An arginine on a helix of the target, the flagellar protein FliT from Propionivibrio sp., is met by two tyrosines, an asparagine and an aspartate of the starting nanobody, with a third tyrosine alongside.

Target sequence: MSLLEDYTSATELTHRMLEAARTQDWEELATVGSARDSLLVAPPETLPPMSARDSQQVARLIEEMLAFHDEIADHAGSWLEHTAKLLAAFDQSDSTASSMQASNPETK

Starting nanobody: QVQLQESGGGLVQAGGSLRLSCAVSGITFSTSTMYWYRQAPGKQRELVAIILSTGTTRYADSAKGRFTISRDNTKNTVYLQMDNLKPEDTAVYYCNAYGGRSDYWGQGTQVTVSS

In silico complex, binder last:
């Protein structure tokens, strides 16, 4: 599976987690979160190369997941804190994604 | 045009088994996360199982060890094998697909477990 597919799925699972948090369905939040975390365990050095377009999309997906975690924080802080650390670590290790942001002409 | 069609429900004695199927069309099945939910009368819908496009599975506590979710990407079908059924498993079971920011639901199939 491609990195873009994994991060797309992880973002969709995180949105489902937000829905669960809004309804205080903690078992669903945990179950969906466990599925999402399974997509985020691979170190960046084991991943296939990505196009600049795909790398930009992955960066946007990470930002969206972090925004979802901000809202989840009102409901389930320990899961948010753990996941935010994983995403931040991956984003830092994915420093090639930062160079791909520099190629985005829409930066103001 | 997205269609999810559940089948395989019915009446079964406690301790018995059923296999639910959900045939999916109108989306790219091979990249979709698939879910089974259930809803008993007078209760909230609850998640039963998840299968990712990668084949990774996760289960709610009530299903662990008794239920198995699987998928066949060549048939665009997701399954729920339910073993050692109990009366508290009686519910309408729903197939759900989530992909491309879209949430799709089947019509549901009734599972009734008699004591």
């Amino acid at each position: 599976m491609s990195l873009l597919e994994d991060y797309t799925s992880a973002t969709e699972l995180t949105h489902r987690m937000l829905e669960a948090a809004r309804t205080q369905d903690w078992e669903e939040l945990a179950t969906v979160g466990s599925a999402r975390d399974s997509l985020l365990v691979a170190p960046p050095e084991t991943l296939p190369p990505m196009s600049a377009r795909d790398s930009q999309q992955v960066a946007r997906l990470i930002e969206e997941m972090l925004a979802f975690h901000d809202e989840i924080a009102d409901h389930a802080g320990s899961w948010l804190e753990h996941t935010a650390k994983l995403l931040a670590a991956f984003d830092q290790s994915d420093s090639t994604a930062s160079s791909m942001q520099a190629s985005n002409p829409e930066t103001k | 045009q997205v269609q999810l069609q559940e089948s395989g429900g019915g009446l079964v004695q406690a301790g018995g088994s059923l296999r639910l199927s959900c045939a999916v069309s109108g989306i790219t099945f091979s990249t979709s996360t698939m879910y089974w939910y259930r809803q008993a009368p007078g209760k909230q819908r609850e998640l039963v199982a998840i299968i990712l496009s990668t084949g990774t599975t996760r289960y709610a506590d009530s299903a662990k060890g008794r239920f198995t979710i699987s998928r066949d990407n060549t048939k665009n079908t997701v399954y729920l094998q339910m073993d050692n059924l109990k009366p508290e498993d009686t519910a309408v079971y729903y197939c759900n697909a989530y992909g491309g920011r879209s949430d799709y639901w089947g019509q549901g199939t009734q599972v009734t477990v008699s004591s």

Every structure here, and every gain, loss or tie, is computed rather than measured. Each mutant is made from, and compared with, the template, meaning the best design so far. Replaced residues belong to the binder and their contact partners to the target. Numbering is sequential along each chain, and CDR1 to CDR3 are the binding loops.

## Mutant 1

Arginine 58 to tryptophan alters a CDR2 residue that hydrogen-bonds to target Ser34 and touches Ala35. Glycine 100 to glutamate alters a CDR3 residue whose backbone bonds to Glu12. Mutant and template bind about equally: true or false?

Result: False; predicted binding is far worse, with no reliable pose. The new glutamate may repel target Glu12.

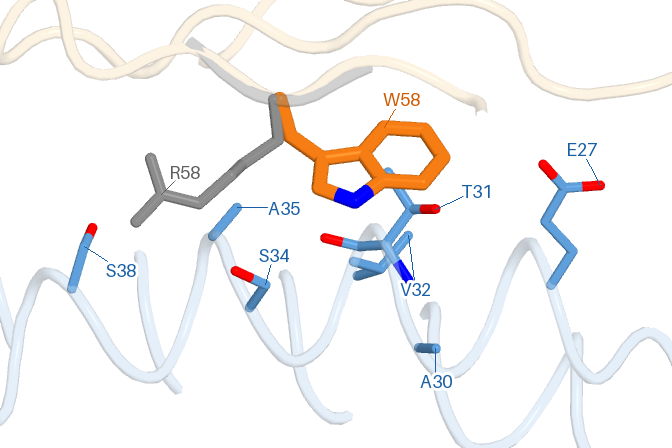
Arginine 58 to tryptophan near target Ser34 and Ala35, with the old side chain gray, the new orange and the target blue. The close-ups each come from a single predicted structure, whose polar contacts are dashed; the description keeps to bonds found in a majority of the models.

## Mutant 2

Do arginine 58 to glutamate and glycine 100 to serine, at those same contacts, give better affinity?

Result: No, predicted affinity is much poorer, and the binder's placement is uncertain. An added acid may suit this glutamate-rich target badly, or CDR3 may need glycine's flexibility.

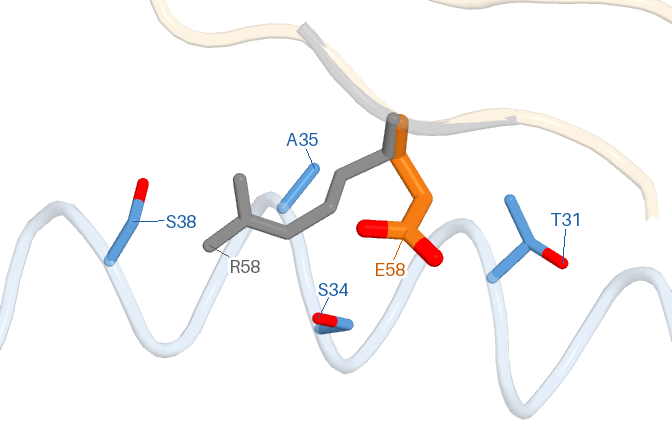
Arginine 58 to glutamate beside target Ser34 and Ala35.

## Mutant 3

Binder Leu52 rests against target Leu13, Ala35 and Leu39. Does leucine 52 to tyrosine, with arginine 58 to histidine beside Ser34, compromise recognition?

Result: Yes, modelled recognition suffers badly, and no convincing complex forms. Tyrosine may be too bulky for this nonpolar patch.

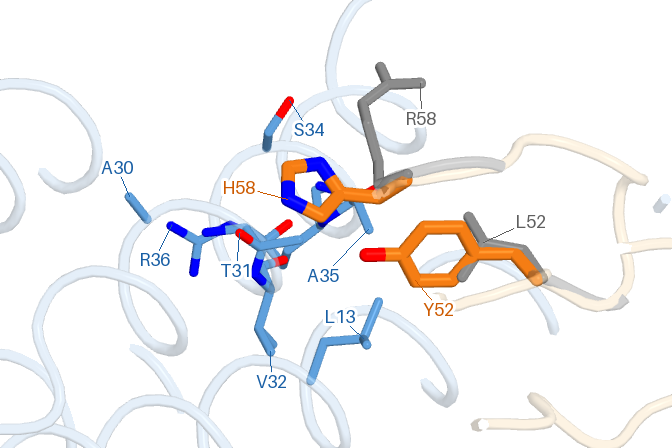
Leucine 52 to tyrosine and arginine 58 to histidine near target Leu13 and Ser34.

## Mutant 4

Binder Tyr35 and Tyr98 both lie against target Arg16, and Tyr98 also contacts Glu12 and His15. After tyrosine 35 to asparagine and tyrosine 98 to glutamate, is binding more or less avid?

Result: Far less avid, by prediction, with no settled pose. Removing both rings probably uncovers the target arginine.

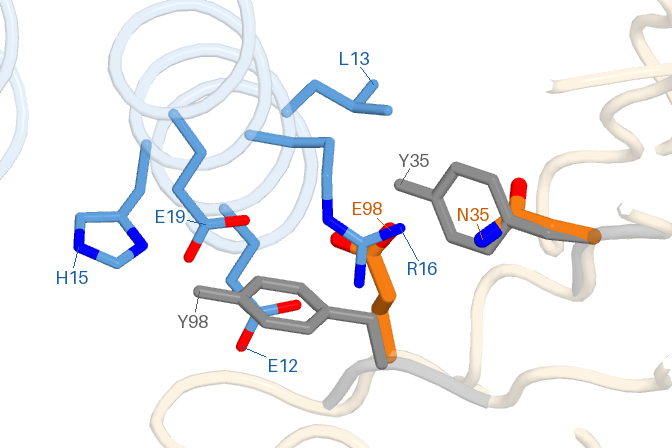
Tyrosine 35 to asparagine and tyrosine 98 to glutamate around target Arg16.

## Mutant 5

Threonine 33 to isoleucine changes a CDR1 residue grazing target Leu13, and arginine 101 to tyrosine removes a CDR3 salt bridge to Glu64. Binding stays about equal: true or false?

Result: False; predicted binding is better, and this mutant becomes the template. Ile33 fits against target Ser9 and Leu13, while Tyr101 meets His15 and Phe68 and hydrogen-bonds to Glu64. Either replacement may help by burying more nonpolar surface.

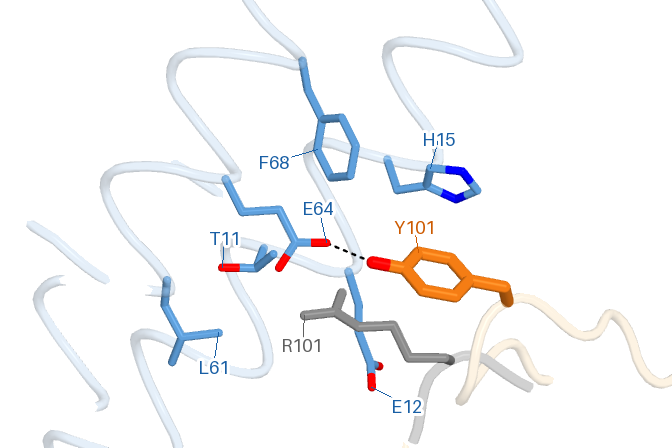
Arginine 101 to tyrosine among target His15, Glu64 and Phe68.

## Mutant 6

Binder Leu52 now touches target Ala35 and Leu39, while Tyr98 bonds to His15 and leans on Arg16. Do leucine 52 to phenylalanine and tyrosine 98 to phenylalanine improve affinity?

Result: No, computed affinity is far poorer, with no dependable pose. Crowding at 52 or the missing hydroxyl at 98 could be responsible.

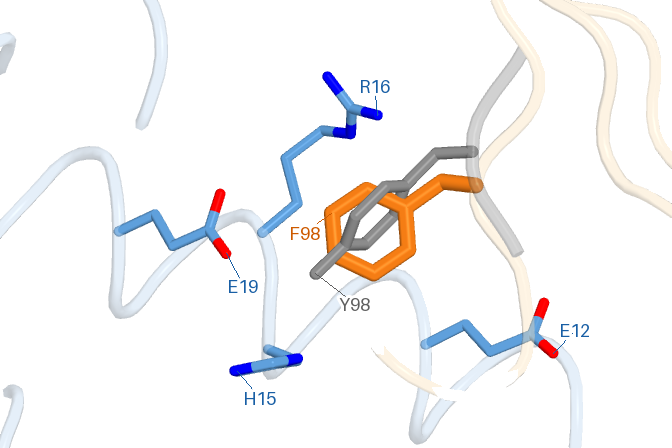
Tyrosine 98 to phenylalanine beside target His15 and Arg16.

## Mutant 7

Tyrosine 35 to alanine changes a partner of target Arg16, and threonine 56 to tyrosine changes a residue brushing Ser38. Is recognition compromised?

Result: Yes, severely in the prediction, which leaves the contacts unresolved. Alanine presumably cannot cover the arginine as a ring does.

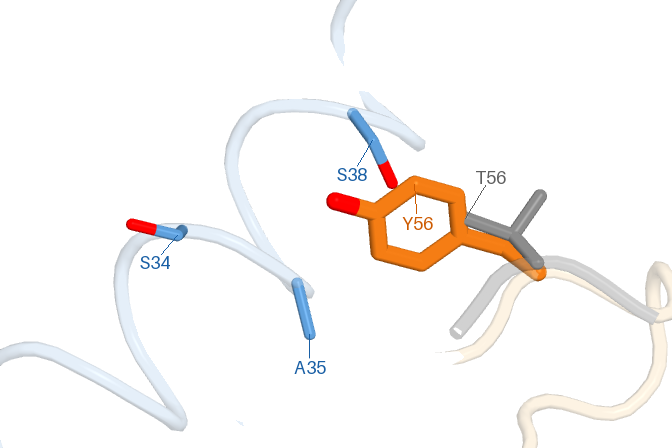
Threonine 56 to tyrosine near target Ser38.

## Mutant 8

Binder Tyr35 covers target Arg16, and Gly100 now only skims Glu12. After tyrosine 35 to glycine and glycine 100 to aspartate, is binding more or less avid?

Result: Much less avid binding is expected, and no clear pose emerges. The lost ring and an acid near target Glu12 are both plausible causes.

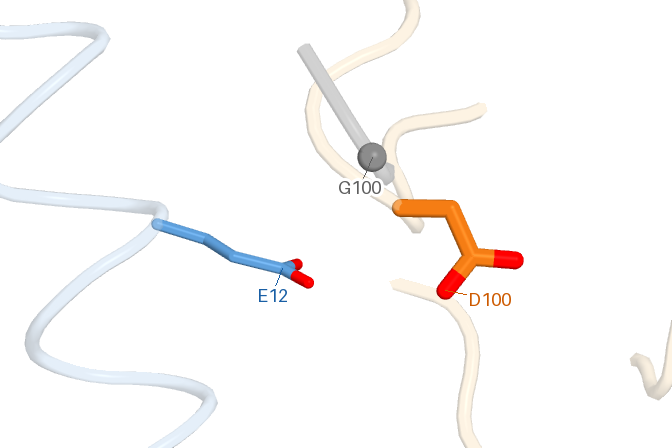
Glycine 100 to aspartate beside target Glu12.

## Mutant 9

Tyrosine 35 to phenylalanine sits against target Arg16, and isoleucine 50 to leucine against Thr31, Val32 and Ala35. Mutant and template bind about equally: true or false?

Result: False; modelled binding is worse. Phe35 still covers Arg16, but Leu50 loses Thr31, while binder Tyr101 gains target Thr11. Isoleucine's branching may fit better, or the hydroxyl at 35 may matter.

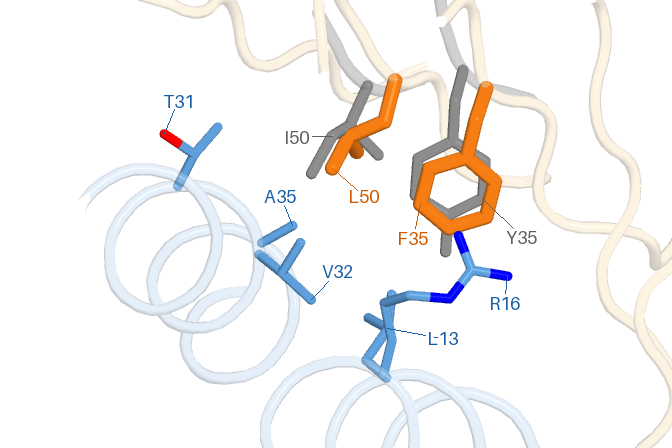
Isoleucine 50 to leucine and tyrosine 35 to phenylalanine near target Thr31 and Arg16.

## Mutant 10

Binder Tyr59 scarcely reaches target Thr31, while Asn96 hydrogen-bonds to Arg16. Do tyrosine 59 to proline and asparagine 96 to proline give better affinity?

Result: No, predicted affinity falls sharply, without a credible complex. Proline cannot supply asparagine's side-chain bond and may distort the backbone at either position.

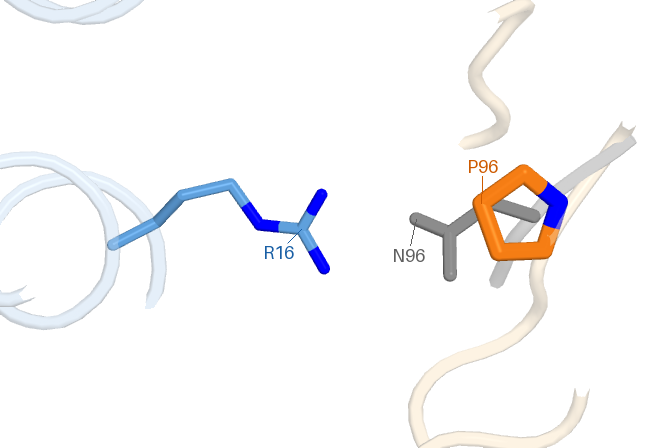
Asparagine 96 to proline beside target Arg16.

## Mutant 11

Binder Arg58 bonds to target Ser34, and Asp103 forms a salt bridge with Arg16 while lying near Glu19. Do arginine 58 to lysine and aspartate 103 to glycine compromise recognition?

Result: Yes, computed recognition is far worse, with no trustworthy pose. Losing the salt bridge may outweigh any relief of repulsion from target Glu19.

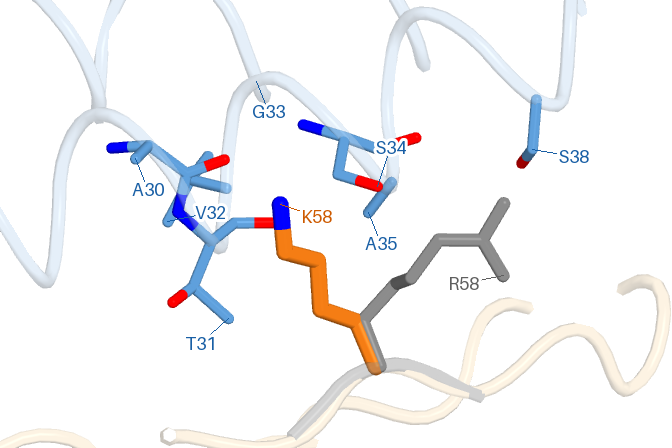
Arginine 58 to lysine near target Ser34 and Ala35.

## Mutant 12

Binder Thr56 grazes target Ser38, and Tyr98 engages His15 and Arg16. After threonine 56 to arginine and tyrosine 98 to leucine, is binding more or less avid?

Result: Far less avid in the model, and the docking is uncertain. Leucine lacks tyrosine's flat ring and hydroxyl, though the new arginine may also interfere.

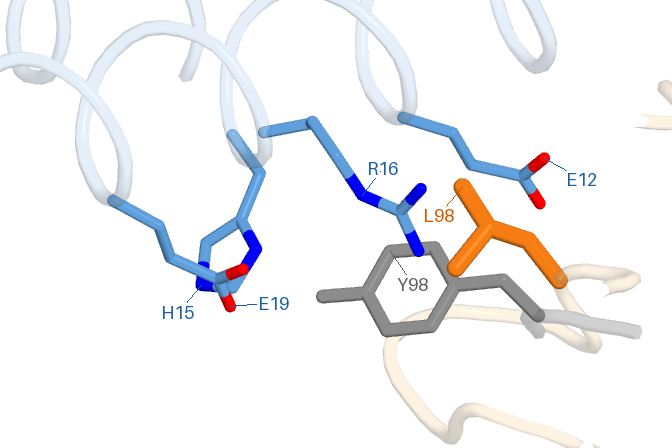
Tyrosine 98 to leucine near target His15 and Arg16.

## Mutant 13

Leucine 52 to proline alters a contact with target Ala35 and Leu39, and glycine 99 to histidine a faint one with Glu12. Binding stays about equal: true or false?

Result: False; predicted binding is worse. Pro52 only brushes Leu13 and Ala35, and His99 hardly meets Glu12. Binder Tyr101 gains target Glu12, while target Glu27 loses a backbone bond with binder Asp61 and its closeness to binder Glu46. Proline is probably too short to reach Leu39.

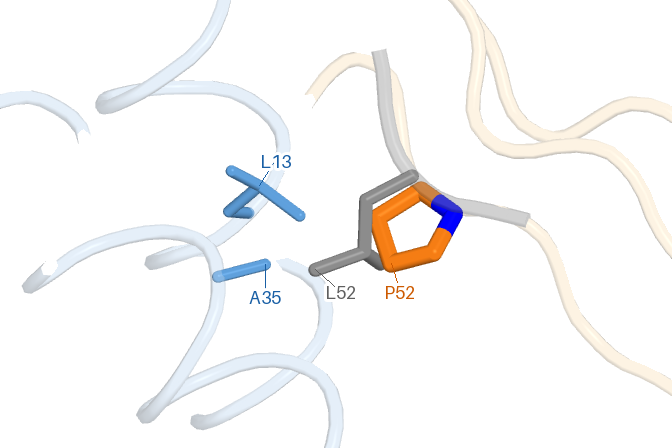
Leucine 52 to proline near target Leu13 and Ala35.

## Mutant 14

Binder Arg58 contacts target Ser34 and Ala35, and Tyr101 contacts His15, Glu64 and Phe68. Do arginine 58 to glutamine and tyrosine 101 to asparagine improve affinity?

Result: Yes, predicted affinity is better, and both enter the template. Gln58 keeps the packing without the hydrogen bond, and Asn101 has no lasting contact. Binder Ile33 gains target Glu12, and binder Tyr35 bonds to Glu12 and touches Leu13. Binder Tyr98 leaves Arg16, Asp61 loses its bond to Glu27, and Glu46 moves away from that like charge. Closer seating of CDR1 may explain the gain, but neither replacement is tested alone.

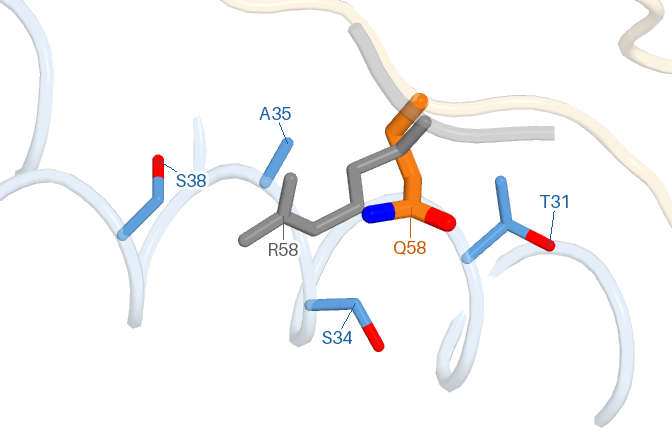
Arginine 58 to glutamine beside target Ser34 and Ala35.

## Mutant 15

Binder Leu52 now rests on target Leu39, and Gln58 on Ser34 and Ala35. Do leucine 52 to phenylalanine and glutamine 58 to histidine compromise recognition?

Result: Yes, predicted recognition drops steeply, leaving no well-defined pose. Rigid rings may fit poorly against this helix.

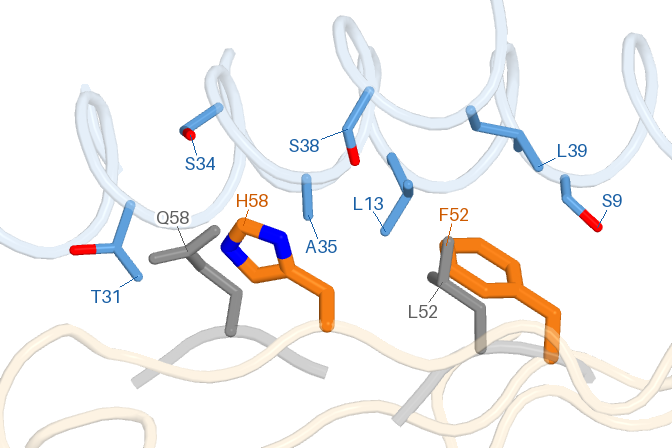
Leucine 52 to phenylalanine and glutamine 58 to histidine near target Leu39 and Ser34.

## Mutant 16

Binder Tyr35 now bonds to target Glu12 and Arg16 and touches Leu13, while Ser53 has no stable partner. After tyrosine 35 to valine and serine 53 to glycine, is binding more or less avid?

Result: Much less avid, as computed, with no reliable placement. Valine probably lacks the reach, and its side chain cannot hydrogen-bond.

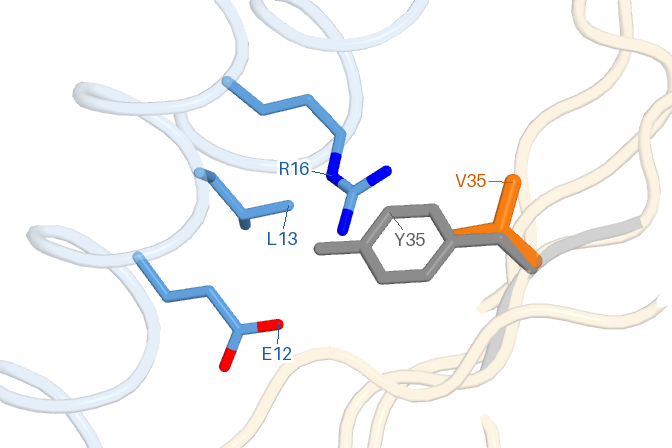
Tyrosine 35 to valine near target Glu12, Leu13 and Arg16.

## Mutant 17

Isoleucine 50 to phenylalanine faces target Thr31, Val32 and Ala35, while serine 53 to asparagine changes an unengaged residue. Mutant and template bind about equally: true or false?

Result: False; expected binding is far worse, and the pose is doubtful. The ring may overfill a snug space.

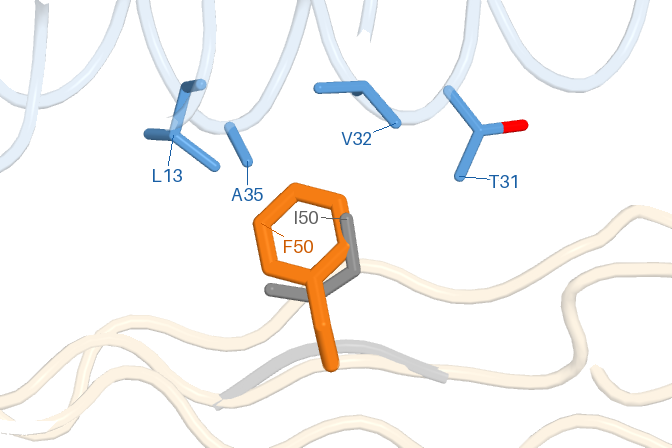
Isoleucine 50 to phenylalanine near target Thr31, Val32 and Ala35.

## Mutant 18

Does leucine 52 to isoleucine, against target Leu39, together with serine 53 to asparagine at the unengaged neighbor, give better affinity?

Result: No, modelled affinity is poorer. Ile52 keeps Leu39, Asn53 touches Met1 and bonds to Ser9, and binder Tyr98 regains Arg16. However, binder Ile33 loses Glu12, and Tyr35 loses Glu12 and Leu13, suggesting that these CDR1 contacts are worth more than the new ones.

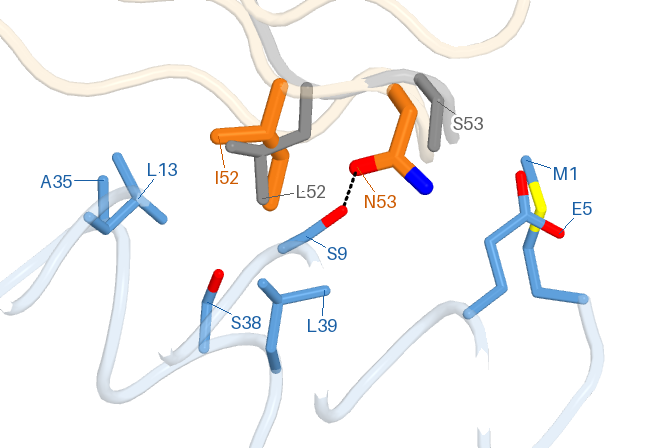
Leucine 52 to isoleucine and serine 53 to asparagine near target Met1, Ser9 and Leu39.

## Mutant 19

Binder Leu52 touches target Leu39, and Tyr98 lies against Glu12. Do leucine 52 to phenylalanine and tyrosine 98 to arginine compromise recognition?

Result: Yes, greatly, according to the prediction, which finds no convincing pose. Any attraction between arginine and target Glu12 seems unable to offset the altered packing.

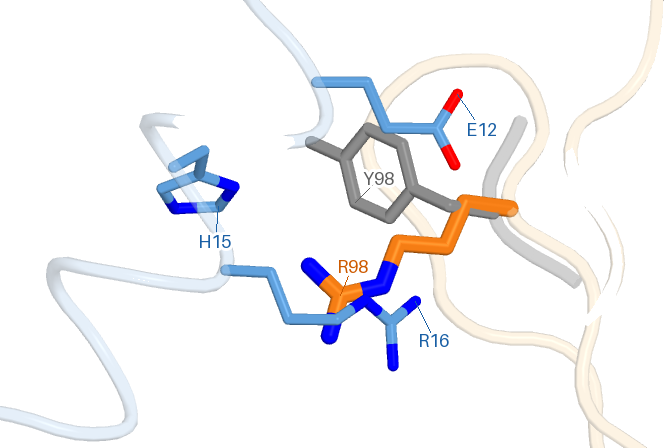
Tyrosine 98 to arginine near target Glu12, His15 and Arg16.

## What the target wants

The best design is mutant 14, carrying Ile33, Gln58 and Asn101. It is predicted to bind far better than the starting nanobody, with moderate confidence in its interface.

Final sequence: QVQLQESGGGLVQAGGSLRLSCAVSGITFSTSIMYWYRQAPGKQRELVAIILSTGTTQYADSAKGRFTISRDNTKNTVYLQMDNLKPEDTAVYYCNAYGGNSDYWGQGTQVTVSS

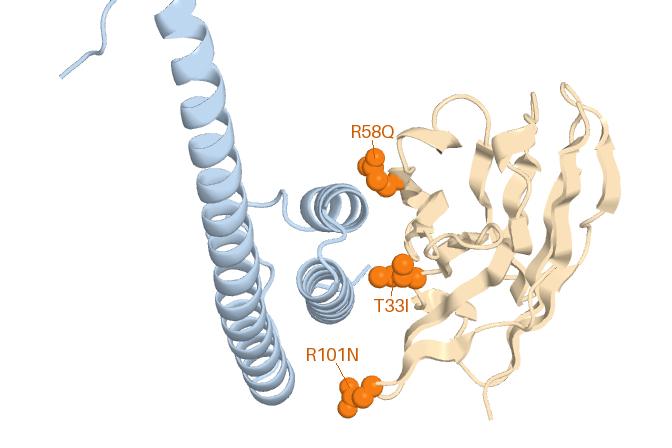
The final complex, with the target pale blue, the binder pale orange and side chains that differ from the start as orange spheres.

The predictions favor surrounding target Arg16 with hydrogen bonds from binder Tyr35, Tyr37 and Asn96 and a salt bridge from Asp103. Nearby, they favor binder Ile33 and Tyr35 against target Glu12 and Leu13, with Tyr98 also on Glu12. Along the target helix from Glu28 to Leu39, they favor the binder's medium-sized aliphatic Leu47, Ile50 and Leu52, plus glutamine at 58. Neither 58 nor 101 appears to need a positive charge.

Because replacements come in pairs, individual blame remains an inference. Still, the predictions argue against rings at binder positions 50, 52 and 58, prolines in the interface, acids at 100, and giving up Tyr35, Tyr98 or the Asp103 salt bridge.